Point mutations in a minibinder against a histidine biosynthesis protein

The target is a histidine biosynthesis protein from Betaproteobacteria.

Target sequence: MQIIPVIDLLNGIVVHAKKGERHRYQAITSALTPSSEPLAIVAALLALHPFQQLYIADLNAIQKLGNTQDCTQSNNFDVIASIAQHYPNLTLWVDAGISNLTELDLWSQLNLSSQPDLSSQAGVKLILGSENFVSMEQYLAIYHVISEQTILSLDFMPTGYQGPQALLESTAYWPQAVIIMSLAHVGANQGVNLQLLTQTQAKAGDFNLYAAGGVRDIADLNTLKSLGIHGALIATAIHSKQLTQQQLTLLQQQ

Starting binder sequence: MKNAGLRRRFLRALRYGSFNFEELYEQYDEESVEEFQDAFDRFFDSDGEDAAELFQELERLFDALS

Structure prediction before any mutation:
């Protein structure tokens, strides 16, 4: 089972949302390192375990932030490119809120800035989040251009799936890797959505499903593994050292 | 009323826990934005038991921005 660490980038540093402070982002307080600098965080993650992927949310790009009092840039493209160049064997799963061909053209350049060695499975995969699309036509316009570099995120809110219904109901236009994306900060104490994961796994066939949101500890990960889930996206449990190096090694060897 | 881009940013903000409310205060009525922001804070700070009801109210308030 694959474990994928998650980082959020805002204005060139790794951040986390803090409850009870009007949802302001703050520089990350990771138990792995005192730094919030992106390369230092990635180095600390890789010292804990040789992760094969890293999920990166570019909050400047996702939120369309720029020229505001609290936001000095429109994206973290240069930081992400630097991570890719520094760690050519680490596959980056980049969520930049891509919803149109102009945004796709920009973010596709990340693979041009890294080594173009086609033997490497490392590089940049682009997240297409279902909640970013009103219709299948909008999704397919992007997917057909980059299908081999796409990770699909099936995005869920407490009331259910967000996005084109046909994308949830059929695997016909799925890439190999699909994330079942739940909220990480709402309902985290309730664990993973087992019913949703079980139902989606039943139709996924040979597609690789990844769980995101609600993963608290090793018990949740063992449950996901028992369901045949291919991997999990994890932020808090990794940065808090709640998952040990030995636990991470045993999960990935299975 | 609201364009797909703003709704997309709203949904992503809920997922990542932050929204640019300054932009809303510049475009919409202060009372409407304040009510929406308070609902956003209630949803984000919830423990999940009322999350669906809080989300539905938040969607209603988002759609009601004027």
């Amino acid at each position: 089972m694959q474990i994928i660490p998650v980082i959020d980038l805002l204005n060139g540093i790794v951040v986390h949302a803090k409850k009870g402070e009007r949802h302001r982002y703050q520089a990350i307080t990771s138990a792995l390192t005192p730094s919030s600098e992106p390369l230092a965080i990635v180095a600390a993650l890789l010292a804990l375990h040789p992760f094969q992927q890293l999920y990166i949310a570019d909050l400047n790009a996702i939120q369309k932030l720029g020229n505001t009092q609290d936001c000095t840039q429109s994206n973290n493209f240069d930081v992400i490119a630097s991570i890719a160049q520094h760690y050519p064997n680490l596959t980056l799963w980049v969520d930049a809120g891509i919803s149109n061909l102009t945004e796709l053209d920009l973010w596709s350049q990340l693979n041009l800035s890294s080594q173009p060695d086609l033997s490497s499975q490392a590089g940049v995969k682009l997240i297409l989040g279902s909640e970013n699309f009103v219709s299948m036509e909008q999704y397919l316009a992007i997917y057909h251009v980059i299908s081999e570099q796409t990770i699909l995120s099936l995005d869920f809110m407490p009331t259910g799936y967000q996005g084109p219904q046909a994308l949830l109901e059929s695997t016909a236009y799925w890439p190999q890797a699909v994330i079942i994306m739940s909220l990480a900060h709402v309902g985290a104490n309730q664990g993973v959505n087992l019913q949703l994961l079980t139902q989606t796994q039943a139709k996924a066939g040979d597609f690789n499903l990844y769980a995101a949101g609600g993963v608290r500890d090793i018990a949740d990960l063992n449950t996901l593994k028992s369901l045949g889930i291919h991997g999990a996206l994890i932020a808090t449990a990794i940065h808090s050292k709640q998952l040990t190096q030995q636990q991470l090694t045993l999960l990935q060897q299975q | 009323m609201k364009n797909a881009g703003l709704r997309r940013r709203f949904l992503r903000a809920l997922r990542y826990g932050s929204f640019n409310f300054e932009e809303l205060y510049e475009q919409y009525d202060e009372e409407s934005v304040e009510e929406f922001q308070d609902a956003f804070d209630r949803f984000f700070d919830s423990d999940g038991e009322d999350a669906a009801e809080l989300f539905q109210e938040l969607e209603r308030l988002f759609d009601a921005l004027s």

All structures and binding effects described here are computed estimates that only experiments could confirm.

1. Phe44Trp enlarges an aromatic residue in binder helix 3 that rests against target Lys19 and His185. Following this mutation, the complex shows essentially unchanged predicted binding, and the starting design remains the template. The tryptophan lies against target Ala17 and Arg24 instead, suggesting that this surface accommodates either ring without rewarding the larger one.

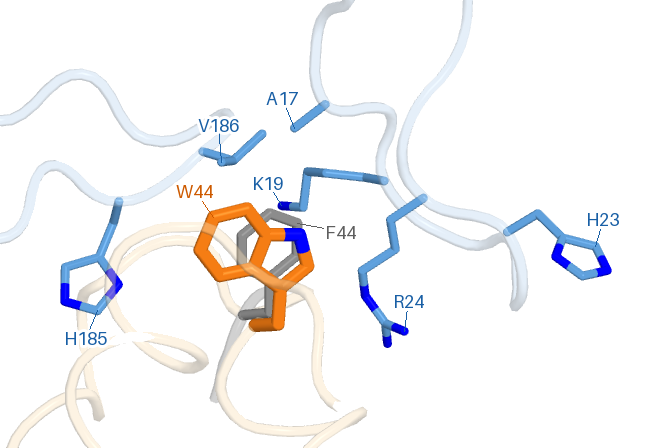
Phe44Trp near target Ala17, Lys19, Arg24 and His185, with the old side chain in gray, the new one in orange and target residues in blue. Throughout, dashed lines are the polar contacts of just the one model drawn; the text follows the consensus of the predictions, so the two can differ.

2. Ala52Val adds a branched side chain in binder helix 4, where alanine touches target Pro158. Carrying this mutation, the binder is predicted to bind better than the template, and the variant becomes the new template. Valine keeps the same partner and probably covers the nonpolar proline ring more fully. Elsewhere, binder Arg15 gains a salt bridge to target Asp155, and binder Arg8 moves away from the like charge of target Lys64.

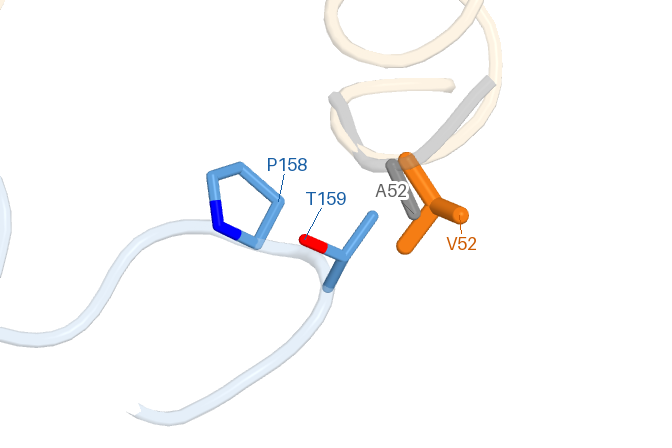
Ala52Val beside target Pro158 and Thr159.

3. Phe55Pro replaces a ring in binder helix 4 that covers target Met157, Pro158 and Thr159. Predicted binding goes down sharply, and the mutation is discarded. The variant has no reliably modelled position on the target, so its contacts cannot be read. Proline removes the aromatic surface and cannot donate a helical backbone hydrogen bond, and either change could be responsible.

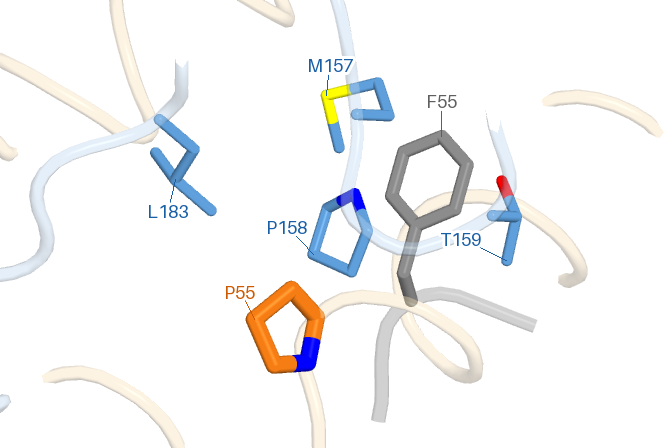
Phe55Pro with target Met157, Pro158, Thr159 and Leu183.

4. Leu11Val shortens a side chain in binder helix 1 that lies against target Glu131, Met157 and Gln162. For binding to the target, the mutation is predicted to be harmful, and leucine stays. Valine retains only the Glu131 contact. It appears too short to span this patch, and its branching close to the backbone is also less suited to a helix.

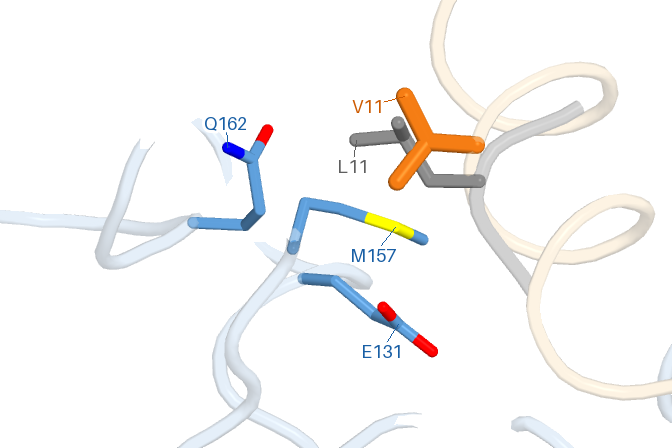
Leu11Val with target Glu131, Met157 and Gln162.

5. Arg12Lys exchanges one basic residue for another in binder helix 1, where arginine touches target Ile62 and forms salt bridges with Asp95, Glu131 and Asp155. With this mutation, the modelled association seems to hold, and the template is unchanged. Lysine loses the bridge to Asp155, keeps the other partners and adds a hydrogen bond to target Asn132. A positive charge on a long side chain appears sufficient for this acidic cluster.

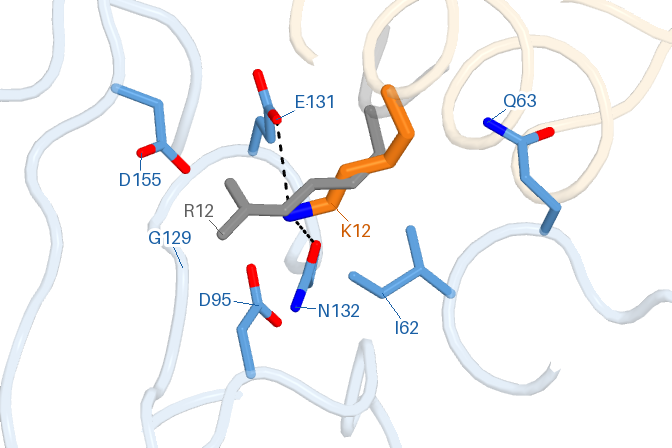
Arg12Lys among target Ile62, Asp95, Glu131, Asn132 and Asp155.

6. Asp47Arg reverses a charge in the binder loop between helices 3 and 4, where aspartate only grazes target Lys19, Val186, Asn189 and Gln190. Once this mutation is in the sequence, affinity is expected to be much lower, so it is not kept. The arginine finds no stable partner on the target. Such slight original contacts do not explain the size of the effect, although repulsion from Lys19 or an altered loop shape could contribute.

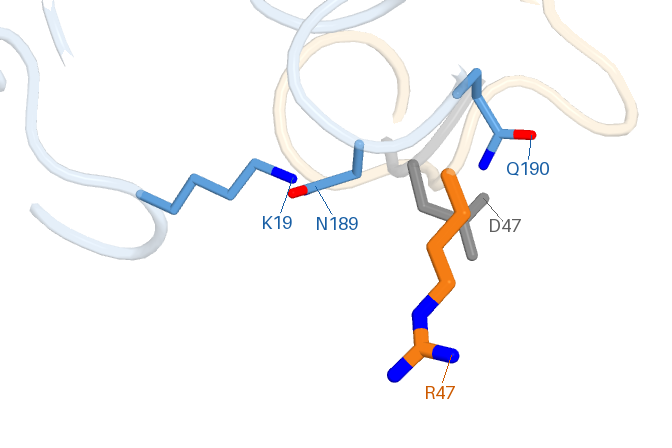
Asp47Arg near target Lys19, Asn189 and Gln190.

7. Leu11Lys puts a charge at the binder helix 1 position that contacts target Glu131, Met157 and Gln162. Following this mutation, the complex shows impaired predicted binding, and the template stands. Lysine hydrogen-bonds to Gln162 but gives up the leucine's packing and forms no salt bridge with Glu131. As with valine, the likely cost is poorer nonpolar contact, particularly with Met157.

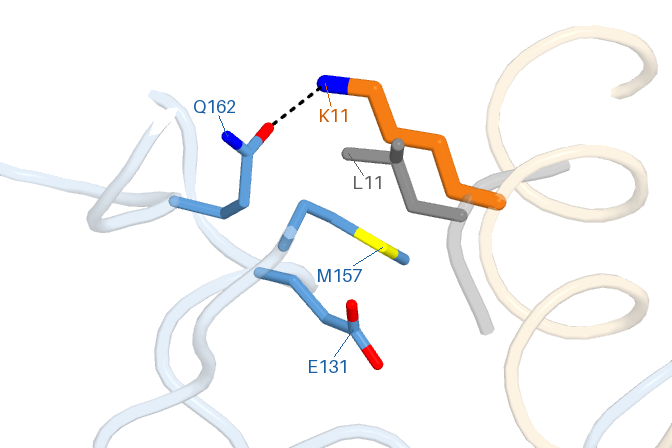
Leu11Lys with target Glu131, Met157 and Gln162.

8. Gln56Lys introduces a positive charge in binder helix 4, where glutamine leans on target Thr159. Carrying this mutation, the binder is impaired in predicted binding relative to the template, which is retained. Lysine still touches Thr159 and gains no acidic partner. Binder Arg8 and Arg15 lose some contacts, but nothing at the mutated site clearly accounts for the decline.

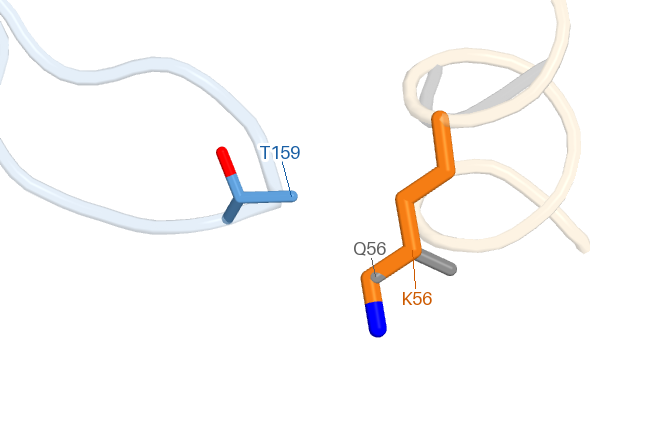
Gln56Lys beside target Thr159.

9. Arg15Glu reverses a charge in binder helix 1. The arginine forms salt bridges with target Glu131 and Asp155, lies along Met181 and Leu183, and hydrogen-bonds to the backbone of Phe156 and Met181. Predicted binding drops steeply, and arginine is kept. Glutamate makes none of these interactions and sits close to the negative charge of Glu131. Repulsion probably compounds the loss of a side chain that supplies charge, hydrogen bonds and packing together.

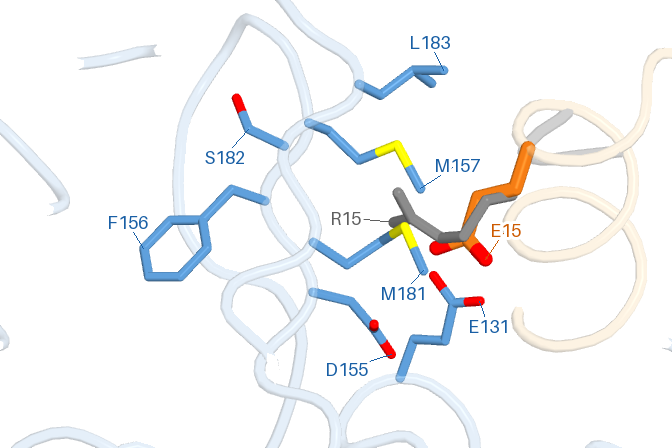
Arg15Glu among target Glu131, Asp155, Phe156, Met181 and Leu183.

10. Ala4Asn adds a polar side chain near the binder's N-terminus, in helix 1, where alanine just brushes target Val134. For binding to the target, the mutation is predicted to be of little consequence, and it is not adopted. Asparagine makes firmer contact with Val134, but an amide against a nonpolar side chain at the interface edge probably offers little.

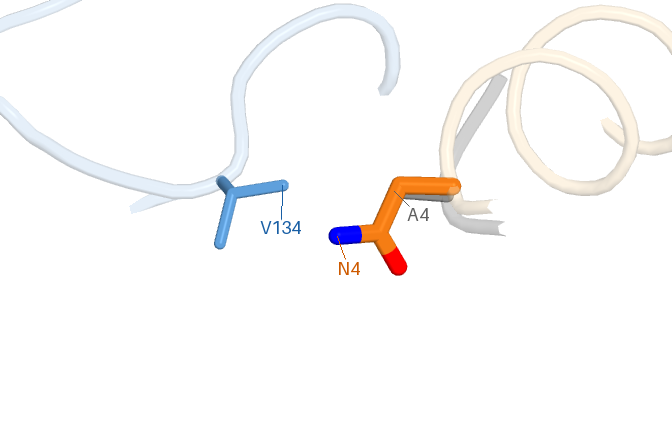
Ala4Asn beside target Val134.

11. Val52Met lengthens the binder helix 4 residue that sits against target Pro158. With this mutation, the modelled association seems to deteriorate, and valine is retained. Methionine reaches target Thr159 as well as Pro158, while binder Leu14 loses target Met157 and binder Tyr16 loses a hydrogen bond to target Tyr55. The site seems to prefer a compact group, larger than alanine but not so long that it shifts the rest of the binder.

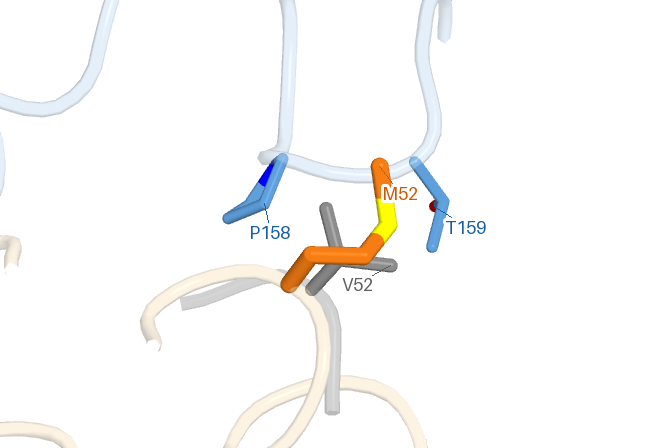
Val52Met beside target Pro158 and Thr159.

12. Leu11Phe places an aromatic ring in binder helix 1, where leucine meets target Glu131, Met157 and Gln162. Once this mutation is in the sequence, affinity is expected to be lower, and the template is unchanged. Phenylalanine makes only glancing contact with Met157. Since shorter, charged and aromatic replacements all fall short, the position probably depends on leucine's shape as well as its hydrophobicity.

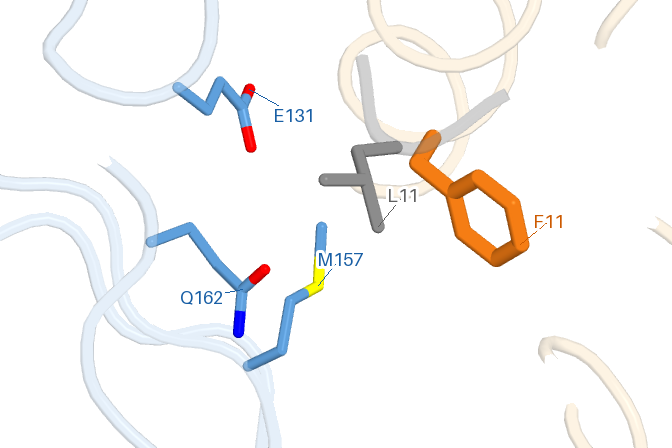
Leu11Phe with target Glu131, Met157 and Gln162.

13. Tyr16His puts a smaller ring in binder helix 1. The tyrosine nestles against target Ala57, Leu59 and Ile62, hydrogen-bonds to Tyr55 and Asp95, and bonds to Tyr25 through its backbone. Following this mutation, the complex shows weaker predicted binding, so tyrosine stays. Histidine keeps only the backbone bond and the Leu59 contact. It appears too short to fill the nonpolar pocket or reach the polar groups that tyrosine's hydroxyl can engage.

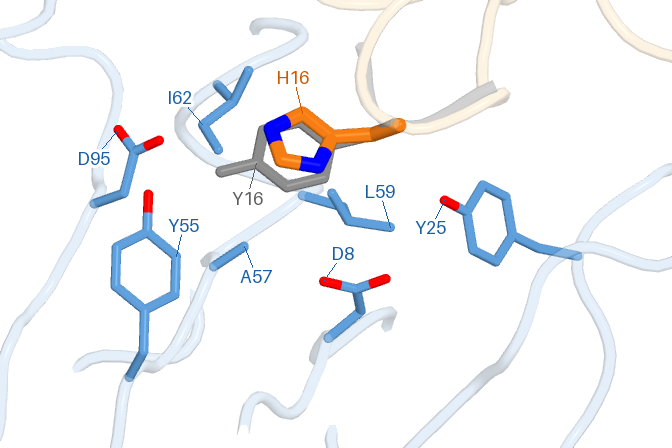
Tyr16His among target Tyr25, Tyr55, Ala57, Leu59, Ile62 and Asp95.

14. Phe43Tyr adds a hydroxyl to a ring in binder helix 3 that contacts target Pro158, Leu183 and His185. Carrying this mutation, the binder is predicted to bind far more weakly than the template, and the variant is set aside. Tyrosine retains Pro158 and His185 but loses Leu183, and several helix 1 contacts rearrange. The hydroxyl makes no hydrogen bond to the target and probably displaces the ring from a snug nonpolar site.

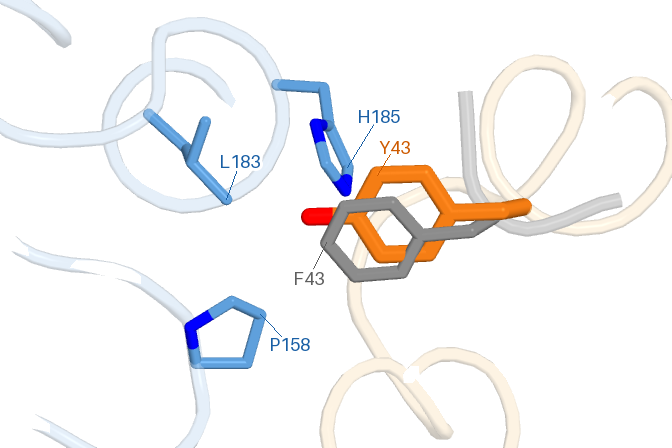
Phe43Tyr with target Pro158, Leu183 and His185.

15. Arg7Tyr replaces a basic residue in binder helix 1 that, in the template, has only marginal contact with target Gln162. Predicted binding goes down, and arginine is kept. Tyrosine is equally detached from Gln162, so local contacts do not explain the result. Binder Leu14, Arg15 and Tyr16 each lose an interaction, which may indicate a small shift of the helix.

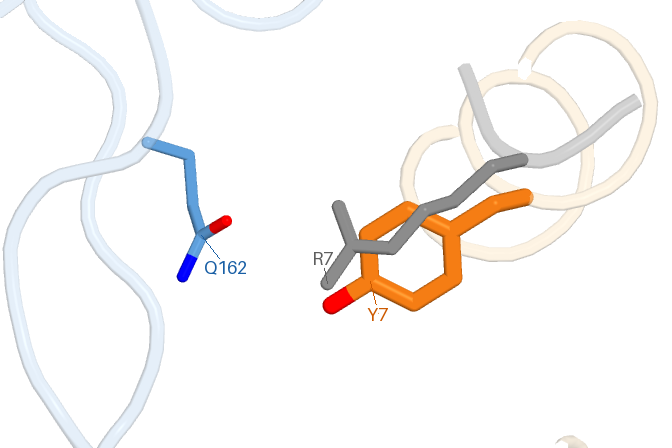
Arg7Tyr near target Gln162.

16. Tyr16Gln substitutes a flexible amide for the binder helix 1 ring that contacts target Ala57, Leu59 and Ile62 and hydrogen-bonds to Tyr55 and Asp95. For binding to the target, the mutation is predicted to be detrimental, and the template stands. Glutamine touches only target Tyr25 and Leu59, with no hydrogen bonds. Together with the histidine variant, this suggests that polarity cannot substitute for tyrosine's bulk and reach.

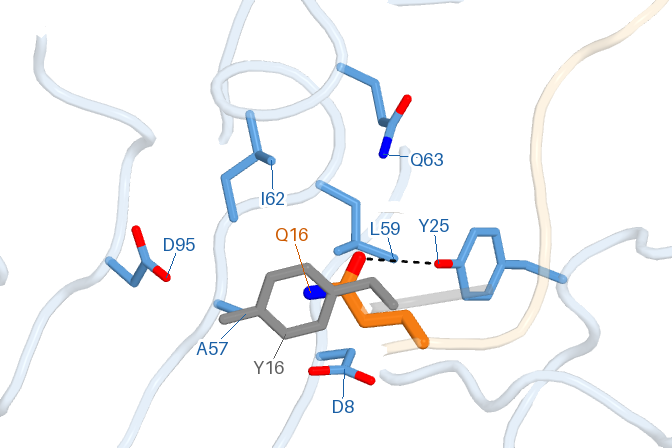
Tyr16Gln among target Tyr25, Ala57, Leu59, Ile62 and Asp95.

17. Ala13Gly removes a methyl group in binder helix 1, at a position with no persistent target contact. With this mutation, the modelled association seems to improve, and the variant becomes the template. Glycine comes just within reach of target Gln63, the backbone of binder Arg9 hydrogen-bonds to that residue, and binder Arg8 engages target Ser99. Glycine usually destabilizes helices, but here it may allow a closer approach, although the contacts do not establish this. The bridge from binder Arg15 to target Asp155 is lost, so it appears dispensable.

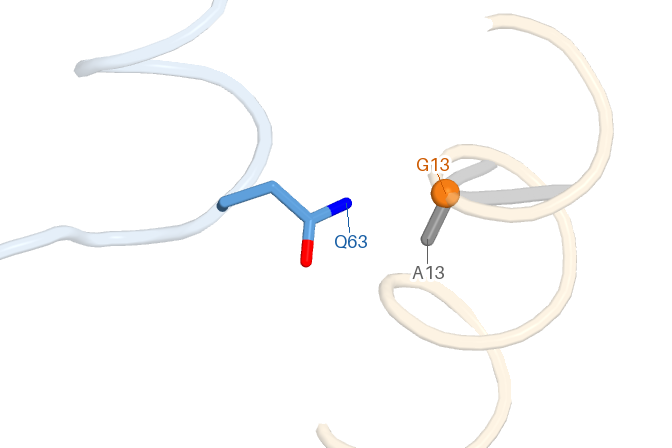
Ala13Gly near target Gln63.

18. Arg15Gln neutralizes the binder helix 1 residue that pairs with target Glu131, contacts Asp155, Met181 and Leu183, and hydrogen-bonds to the backbone of Phe156 and Met181. Once this mutation is in the sequence, affinity is expected to be lower, and arginine is retained. Glutamine keeps only a contact with Met181. The decline is milder than with glutamate on the earlier template, consistent with both losing arginine's interactions while only glutamate adds repulsion.

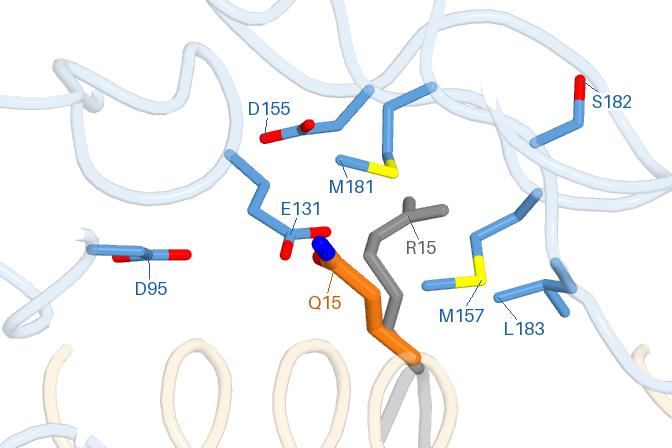
Arg15Gln among target Glu131, Asp155, Met181 and Leu183.

The best design carries Ala13Gly and Ala52Val. It is predicted to bind far better than the starting design, with a confidently modelled interface.

Final binder sequence: MKNAGLRRRFLRGLRYGSFNFEELYEQYDEESVEEFQDAFDRFFDSDGEDAVELFQELERLFDALS

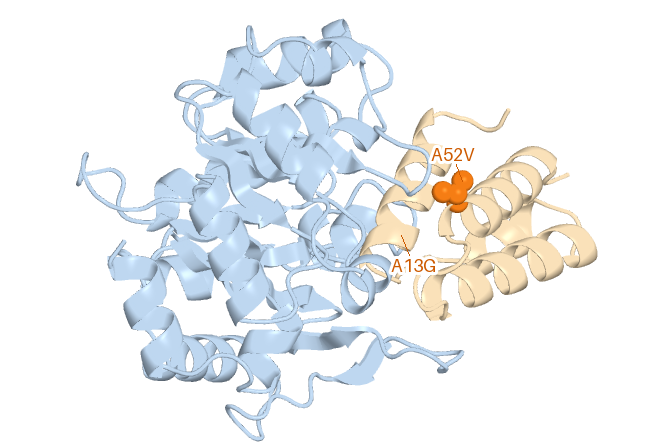
The final complex, with the target in pale blue, the binder in pale orange and the side chains that differ from the start as orange spheres.

Against this target, the predictions favor a binder whose helix 1 presents positive charge to the acidic cluster of Asp95, Glu131 and Asp155. Binder position 12 accepts arginine or lysine, while position 15 favors arginine, which also reaches the target backbone. Binder position 16 favors tyrosine, filling the pocket at target Ala57, Leu59 and Ile62 while hydrogen-bonding to Tyr55 and Asp95. Leucine suits binder position 11, against target Met157, and glycine is preferred to alanine at position 13, beside target Gln63.

Around target Pro158, the predictions favor closely fitted nonpolar side chains: phenylalanine at binder positions 43 and 55 and valine at 52. Aspartate is preferred to arginine at binder position 47, and in the final model it forms a salt bridge with target Lys19. Binder positions 4 and 44 tolerate the larger residues tried, without predicted gain.

The changes most strongly disfavored in the binder are a negative charge at 15, a hydroxyl on the ring at 43, arginine at 47 and proline at 55. The predictions also argue against valine, lysine or phenylalanine at 11, glutamine at 15, smaller polar residues at 16 and methionine at 52, and, for less clear reasons, against tyrosine at 7 and lysine at 56.